A nanobody against an actinomycete Aha1-like domain

The starting design is a nanobody set against a protein from Actinomycetes that contains an Activator of Hsp90 ATPase homologue 1/2-like C-terminal domain. All structures here are computed, and each change in binding is a prediction rather than a measurement.

Target sequence: MSDQIPSEAPEATMDTAVRVSRQVSHPIDDVWKVLLTDEGTEALLGPGGKLGTKGQGWQADDGTHGVTRSFHAKEQIRFSWHRDQDAPATIVDLELAPVDDNTTKLEIVHDKLPVDADREWLSDRWTKALDRIADDAL

Starting nanobody: EVQLVESGGGVVQPGGSLRLSCVASRIFDDYTTMAWYRQTPGNQRDWLATIFPLGQTNYADSVKGRFTVSRDNAKNTVYLQMNSLRPEDTALYYCRDMEIDYWGQGTLVTVSS

Structure prediction before any mutation:
Amino acid sequence: MSDQIPSEAPEATMDTAVRVSRQVSHPIDDVWKVLLTDEGTEALLGPGGKLGTKGQGWQADDGTHGVTRSFHAKEQIRFSWHRDQDAPATIVDLELAPVDDNTTKLEIVHDKLPVDADREWLSDRWTKALDRIADDAL
Amino acid sequence: EVQLVESGGGVVQPGGSLRLSCVASRIFDDYTTMAWYRQTPGNQRDWLATIFPLGQTNYADSVKGRFTVSRDNAKNTVYLQMNSLRPEDTALYYCRDMEIDYWGQGTLVTVSS
């Protein structure tokens, strides 16, 4: 959290991201371990969606798909995301931060969204993903 | 500066085969997903197939089992092998770079007896 950040970028470009977060009562090591599993990434992406390894394509049952881009241990998972076969890539970051020894904050930042993206739908989707991670996979 | 150039279109009899190529001017990175589409006059472009960076593929139901997409990352090239061609496959065929949202100019395939 920085009170020094000025608004220097074009306003329309800077405001394209969807952000959701949730705290979970689990140590960051346990959260990270789950997120490396097929079950954890299916909770993140929805039924059928499994990240796999870097460069791997994934596809969920609802037709969303993407490419797994990077894993930074206990910090970030990054993947591309397409709403359907006609949509170009957008970028999703799942970020982790310890709150304390037994509590972790998860934040999803969905960036590079087109102007006409349904942001409320995306916000609900990622909130439910975090809920599945917290309630079902952990 | 970015270009996608499709080639390999032509006239073929029903039941025949063609192999289309799409050469990109940019080097494919580890994350570049490519797709093939086709378009008939007066209609929207129809998605046919997607190929992910490591070679996983998805196909539209209309072409499953007849068309195969592949890629050669060293050559910045994607291919569409089209078998068992039918007159309804007559169309302008495009490749699309899904990472940067860029289209080629297309190559014409005509299937007629």

Residues are numbered sequentially along each chain, not by an antibody scheme. The nanobody lies across the target strands running from Gly55 to Gln59 and from His65 to Arg69. Its CDR1 places Tyr31 against the target's Lys54, Val67 and Arg69, while CDR2 covers the strands with Phe52, Pro53, Leu54, Gln56 and Asn58. Framework residues Tyr37 and Trp47 join CDR3 in meeting the target loop from Gln85 to Ala89, and CDR3's Glu99 forms a salt bridge with the target's Arg69. Each design makes one swap in the template, meaning the best design so far.

1. The Tyr31Phe mutant, altered in CDR1, should bind the target more avidly than the starting design. The ring stays against the target's Lys54, Val67 and Arg69, but the hydrogen bond to the Arg69 backbone goes with the hydroxyl. The binder's Tyr37 also loses its bond to the target's Asp86. These losses don't explain a gain, though a plain ring may sit more comfortably among valine and the aliphatic stems of lysine and arginine. This design becomes the template.

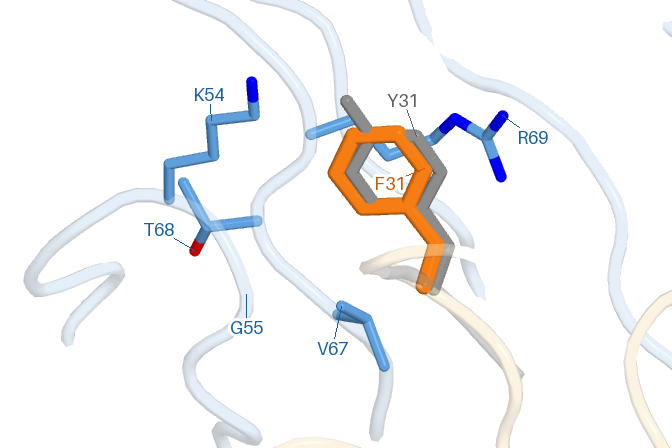
Tyr31Phe beside the target's Lys54, Val67 and Arg69, with the old side chain gray, the new one orange and target residues blue. Only one of the repeated predictions is pictured each time, with dashes for its possible hydrogen bonds; the text goes by what most predictions agree on, which may be fewer bonds.

2. With Pro53Asn, in CDR2, the binder is expected to bind far less tightly. Proline rests on the target's Val67, whereas asparagine only grazes Gly55, and the binder's Phe52 comes away from the target's His65. Proline probably both supplies a nonpolar surface and stiffens the loop that presents its neighbour. Pro53 stays.

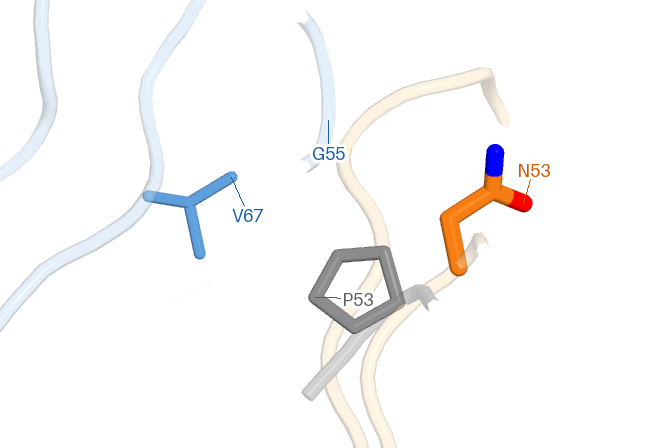
Pro53Asn with the target's Gly55 and Val67.

3. The predicted affinity conferred by Phe31Asn trails that of the template by a wide margin. Asparagine still reaches the target's Arg69 but gives up Lys54 and Val67, and the binder's Leu54 loses touch with the target's Gln56. A short amide seems too small and polar to cover this patch, so the phenylalanine is kept.

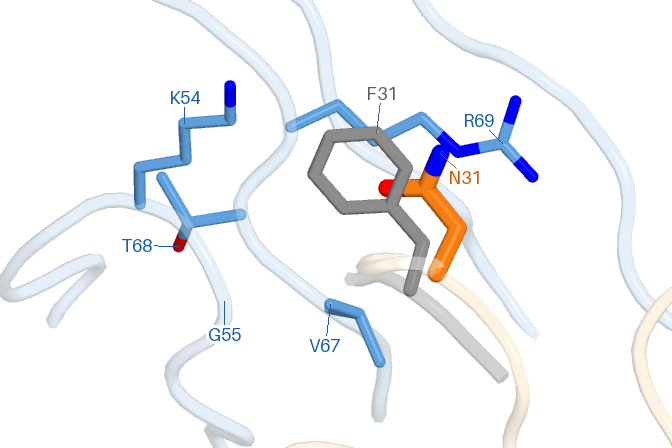
Phe31Asn near the target's Lys54, Val67 and Arg69.

4. The Asn58Lys mutant, changed in CDR2, should bind less avidly than the template. Like asparagine, lysine hydrogen-bonds to the target's Gln59, and it also lies along that residue. The contacts therefore don't account for the drop; confining a long, charged side chain may cost more than it returns. Asn58 remains.

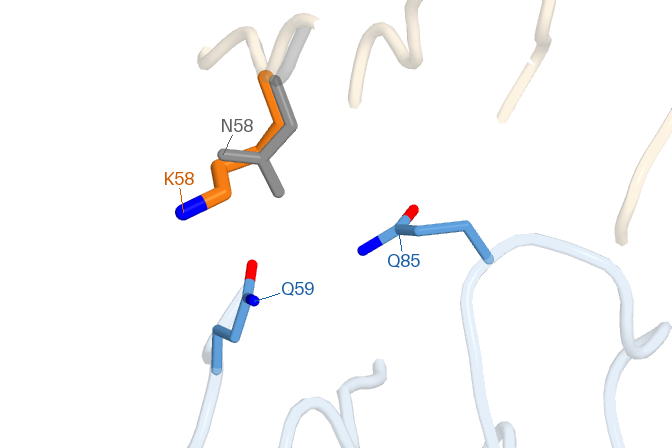
Asn58Lys with the target's Gln59 and Gln85.

5. With Phe52Tyr, also in CDR2, the binder is expected to bind more tightly. The ring still covers the target's Gly57 and Val67, and a hydrogen bond now replaces simple packing against His65. The binder's Pro53 picks up the target's Gly55, while its Gln56 no longer lies against Gly57 and its Met98 loses a backbone bond to Ala89. The hydroxyl probably pays its way because it finds a partner while the ring stays seated. Tyr52 joins Phe31 in the template.

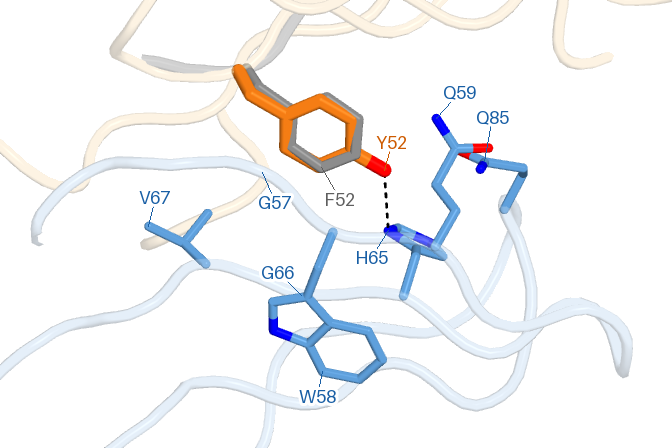
Phe52Tyr among the target's Gly57, His65 and Val67.

6. The computed affinity conferred by Ile100Gly, in CDR3, roughly equals that of the template. Neither residue makes lasting contact with the target, which is presumably why removing the side chain matters so little. The swap is not carried forward.

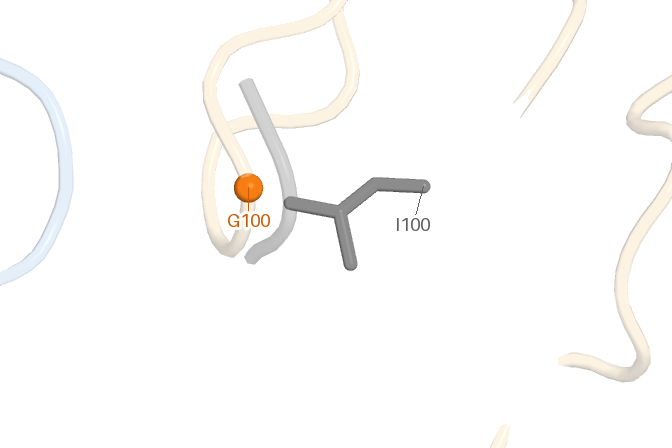
Ile100Gly, with no target residue near enough to be drawn.

7. The Gln56Met mutant, another CDR2 variant, should bind about as well as the template. Glutamine hydrogen-bonds to the backbone of the target's Gly57; methionine instead lies against Gly57 and Trp58. This could be an even trade of a polar contact for a nonpolar one, or the position may simply contribute little. The template keeps glutamine.

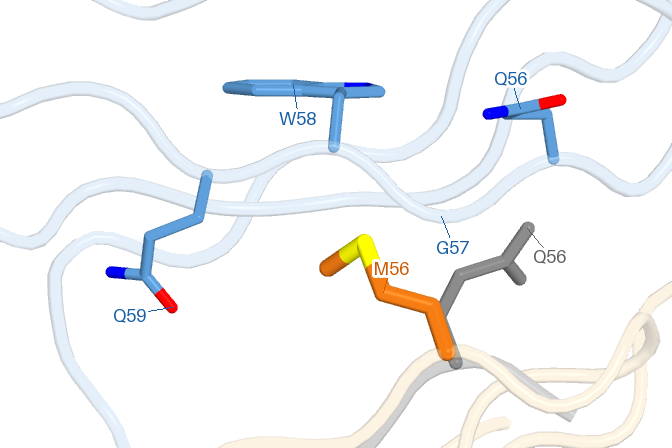
Gln56Met beside the target's Gly57 and Trp58.

8. With Gln56Thr, the binder is expected to bind about as tightly. The shorter threonine loses the backbone hydrogen bond and merely brushes the target's Gly57. With no new packing to compensate, this suggests that neither the glutamine's bond nor the methionine's packing is worth much. The template is unchanged.

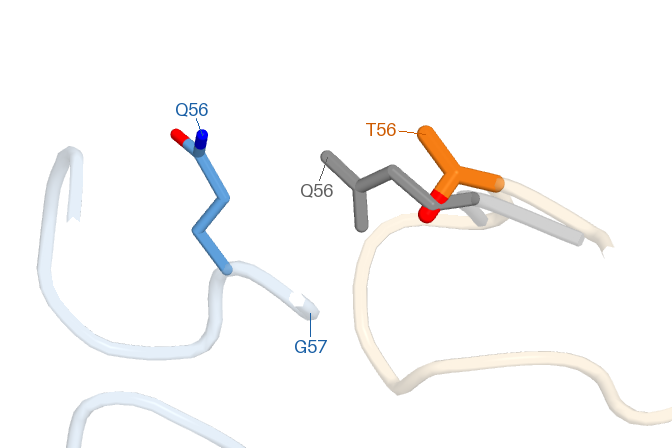
Gln56Thr with the target's Gln56 and Gly57.

9. The modelled affinity conferred by Arg96Lys, in CDR3, is about level with the template's. Arginine hydrogen-bonds to the backbone of the target's Asp86, which lysine hardly reaches. That bond appears dispensable, at least while a flexible, positive side chain remains near the acidic residue. Arg96 is retained.

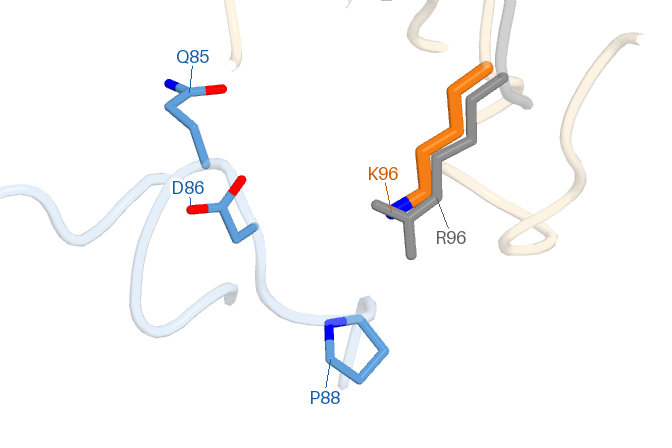
Arg96Lys beside the target's Gln85, Asp86 and Pro88.

10. The Tyr52Thr mutant should bind less avidly than the template. Threonine only skims the target's Gly57, giving up Val67 and the bond to His65. Other contacts shuffle: the binder's Tyr37 switches its hydrogen bond from the Gln85 backbone to Asp86, and its Gln56 and Asn58 settle against the target's Gly57 and Gln85 respectively. Its Pro53 leaves the target's Gly55, and its Met98 leaves His82. The new contacts apparently cannot replace a ring lying over the strands, and Tyr52 stays.

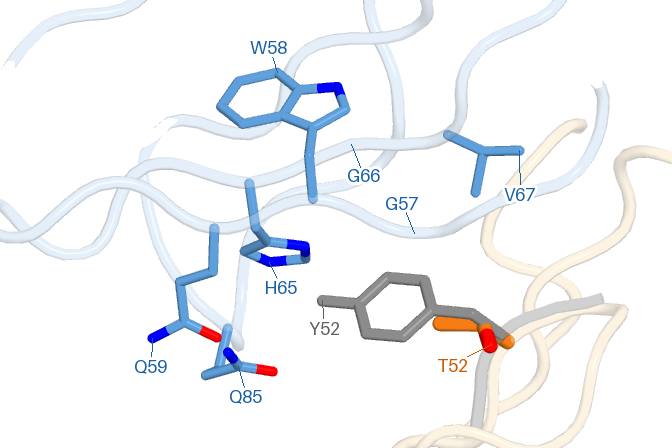
Tyr52Thr near the target's Gly57, His65 and Val67.

11. With Leu54Thr, in CDR2, the binder is expected to bind much as the template does. Leucine touches the target's Gly55 and Gln56, and threonine keeps only Gly55. Leucine's extra reach seems to add little, and the swap is not adopted.

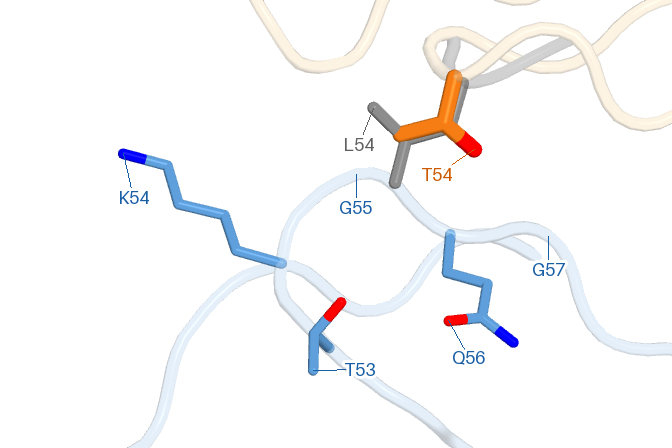
Leu54Thr with the target's Gly55 and Gln56.

12. The predicted affinity conferred by Arg96Tyr falls below that of the template. The bond to the target's Asp86 backbone goes and the ring makes only glancing contact with Pro88, although the binder's Met98 gains contact with the target's His65. Lysine lost the same bond without penalty, so the likelier cause is the missing positive charge or the awkward bulk of a ring. Arginine stays.

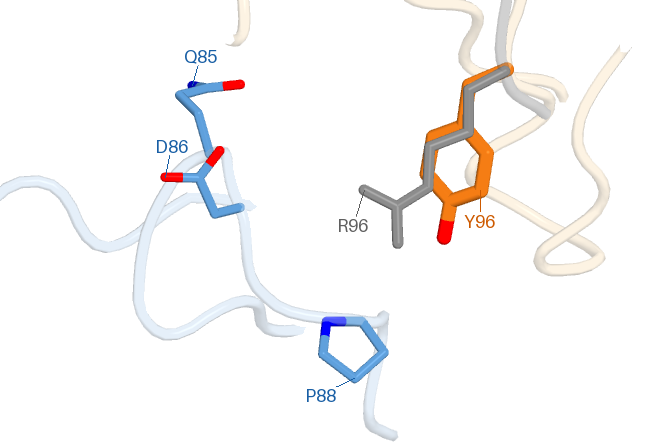
Arg96Tyr beside the target's Asp86 and Pro88.

13. The Tyr52Lys mutant should bind far less avidly than the template. Tyrosine covers the target's Gly57 and Val67 and bonds to His65, but with lysine the complex cannot be placed reliably, so there are no new contacts to read. A flexible, charged chain is plausibly a poor substitute on a surface that suits a flat ring. The template stands.

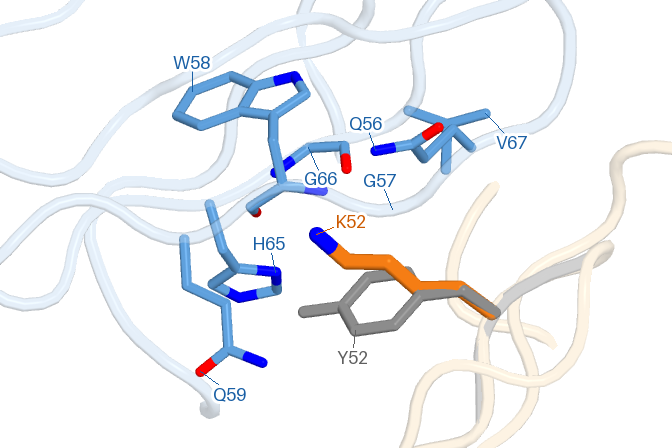
The Tyr52Lys variant laid onto the earlier design's pose, with the target's Gly57, His65 and Val67.

14. With Phe31Met, the binder is expected to bind less tightly. Methionine holds none of the ring's contacts with the target's Lys54, Val67 and Arg69, and the binder's Asp30 also leaves Lys54. Farther off, the binder's Tyr37 trades the Gln85 backbone for Asp86, and its Met98 regains the backbone bond to the target's Ala89 while leaving His82. Hydrophobicity alone seems insufficient; the flat, rigid ring probably holds CDR1 in place. Phe31 is kept.

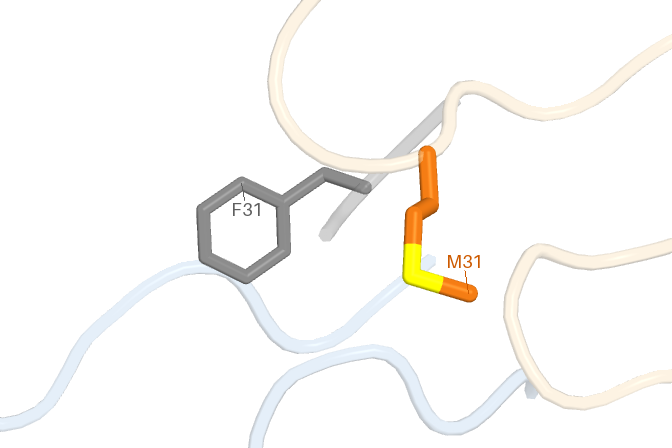
Phe31Met with the old binder laid onto the new pose, where no target residue is near enough to be drawn.

15. The computed affinity conferred by Thr33Phe, in CDR1, exceeds that of the template. Threonine scarcely meets the target's Val67, whereas phenylalanine sits against His65, Val67 and His82. The binder's Tyr52 gives up Val67 and its Met98 gives up His82, so the new ring seems to take over those surfaces, probably filling space that threonine leaves open. This swap is carried forward.

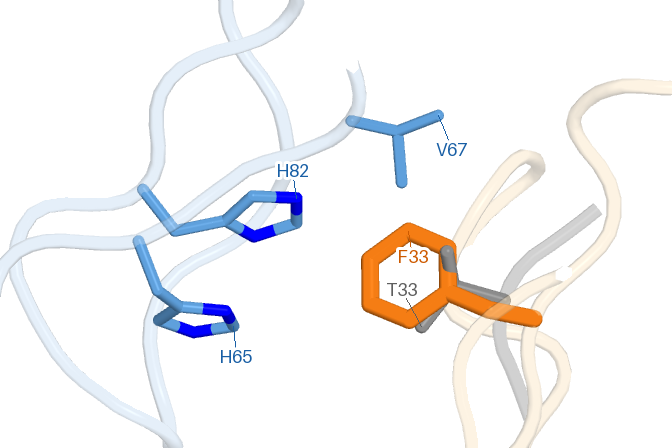
Thr33Phe with the target's His65, Val67 and His82.

The best design overall combines Tyr31Phe, Phe52Tyr and Thr33Phe. It is predicted to bind far more strongly than the starting nanobody, and its interface is modelled with confidence.

Final nanobody: EVQLVESGGGVVQPGGSLRLSCVASRIFDDFTFMAWYRQTPGNQRDWLATIYPLGQTNYADSVKGRFTVSRDNAKNTVYLQMNSLRPEDTALYYCRDMEIDYWGQGTLVTVSS

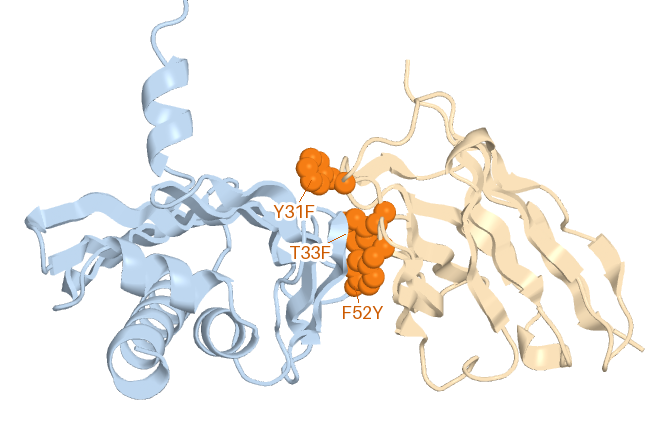
The whole final complex, with the target pale blue, the binder pale orange and the side chains that differ from the start as orange spheres.

For this target, the predictions favor aromatic rings over the strand surface around Val67. Binder position 31 does best with phenylalanine against the target's Lys54, Val67 and Arg69, and position 33 prefers phenylalanine to threonine among His65, Val67 and His82. Position 52 does best with tyrosine, covering the target's Gly57 and hydrogen-bonding to His65, supported by proline at 53 against Gly55 and Val67.

Around this core, the predictions favor asparagine over lysine at binder position 58, facing the target's Gln59, and arginine or lysine at 96, near Asp86. The final model also has salt bridges from the binder's Asp30 and Glu99 to the target's Lys54 and Arg69 respectively, and hydrogen bonds from its Tyr37, Trp47 and Thr50 to Gln85, though no swap tests these. Binder positions 54, 56 and 100 tolerate the swaps tried without gaining from them. The predictions argue against replacing the rings at 31 and 52 with small or flexible side chains, putting asparagine in place of Pro53, or introducing tyrosine at 96.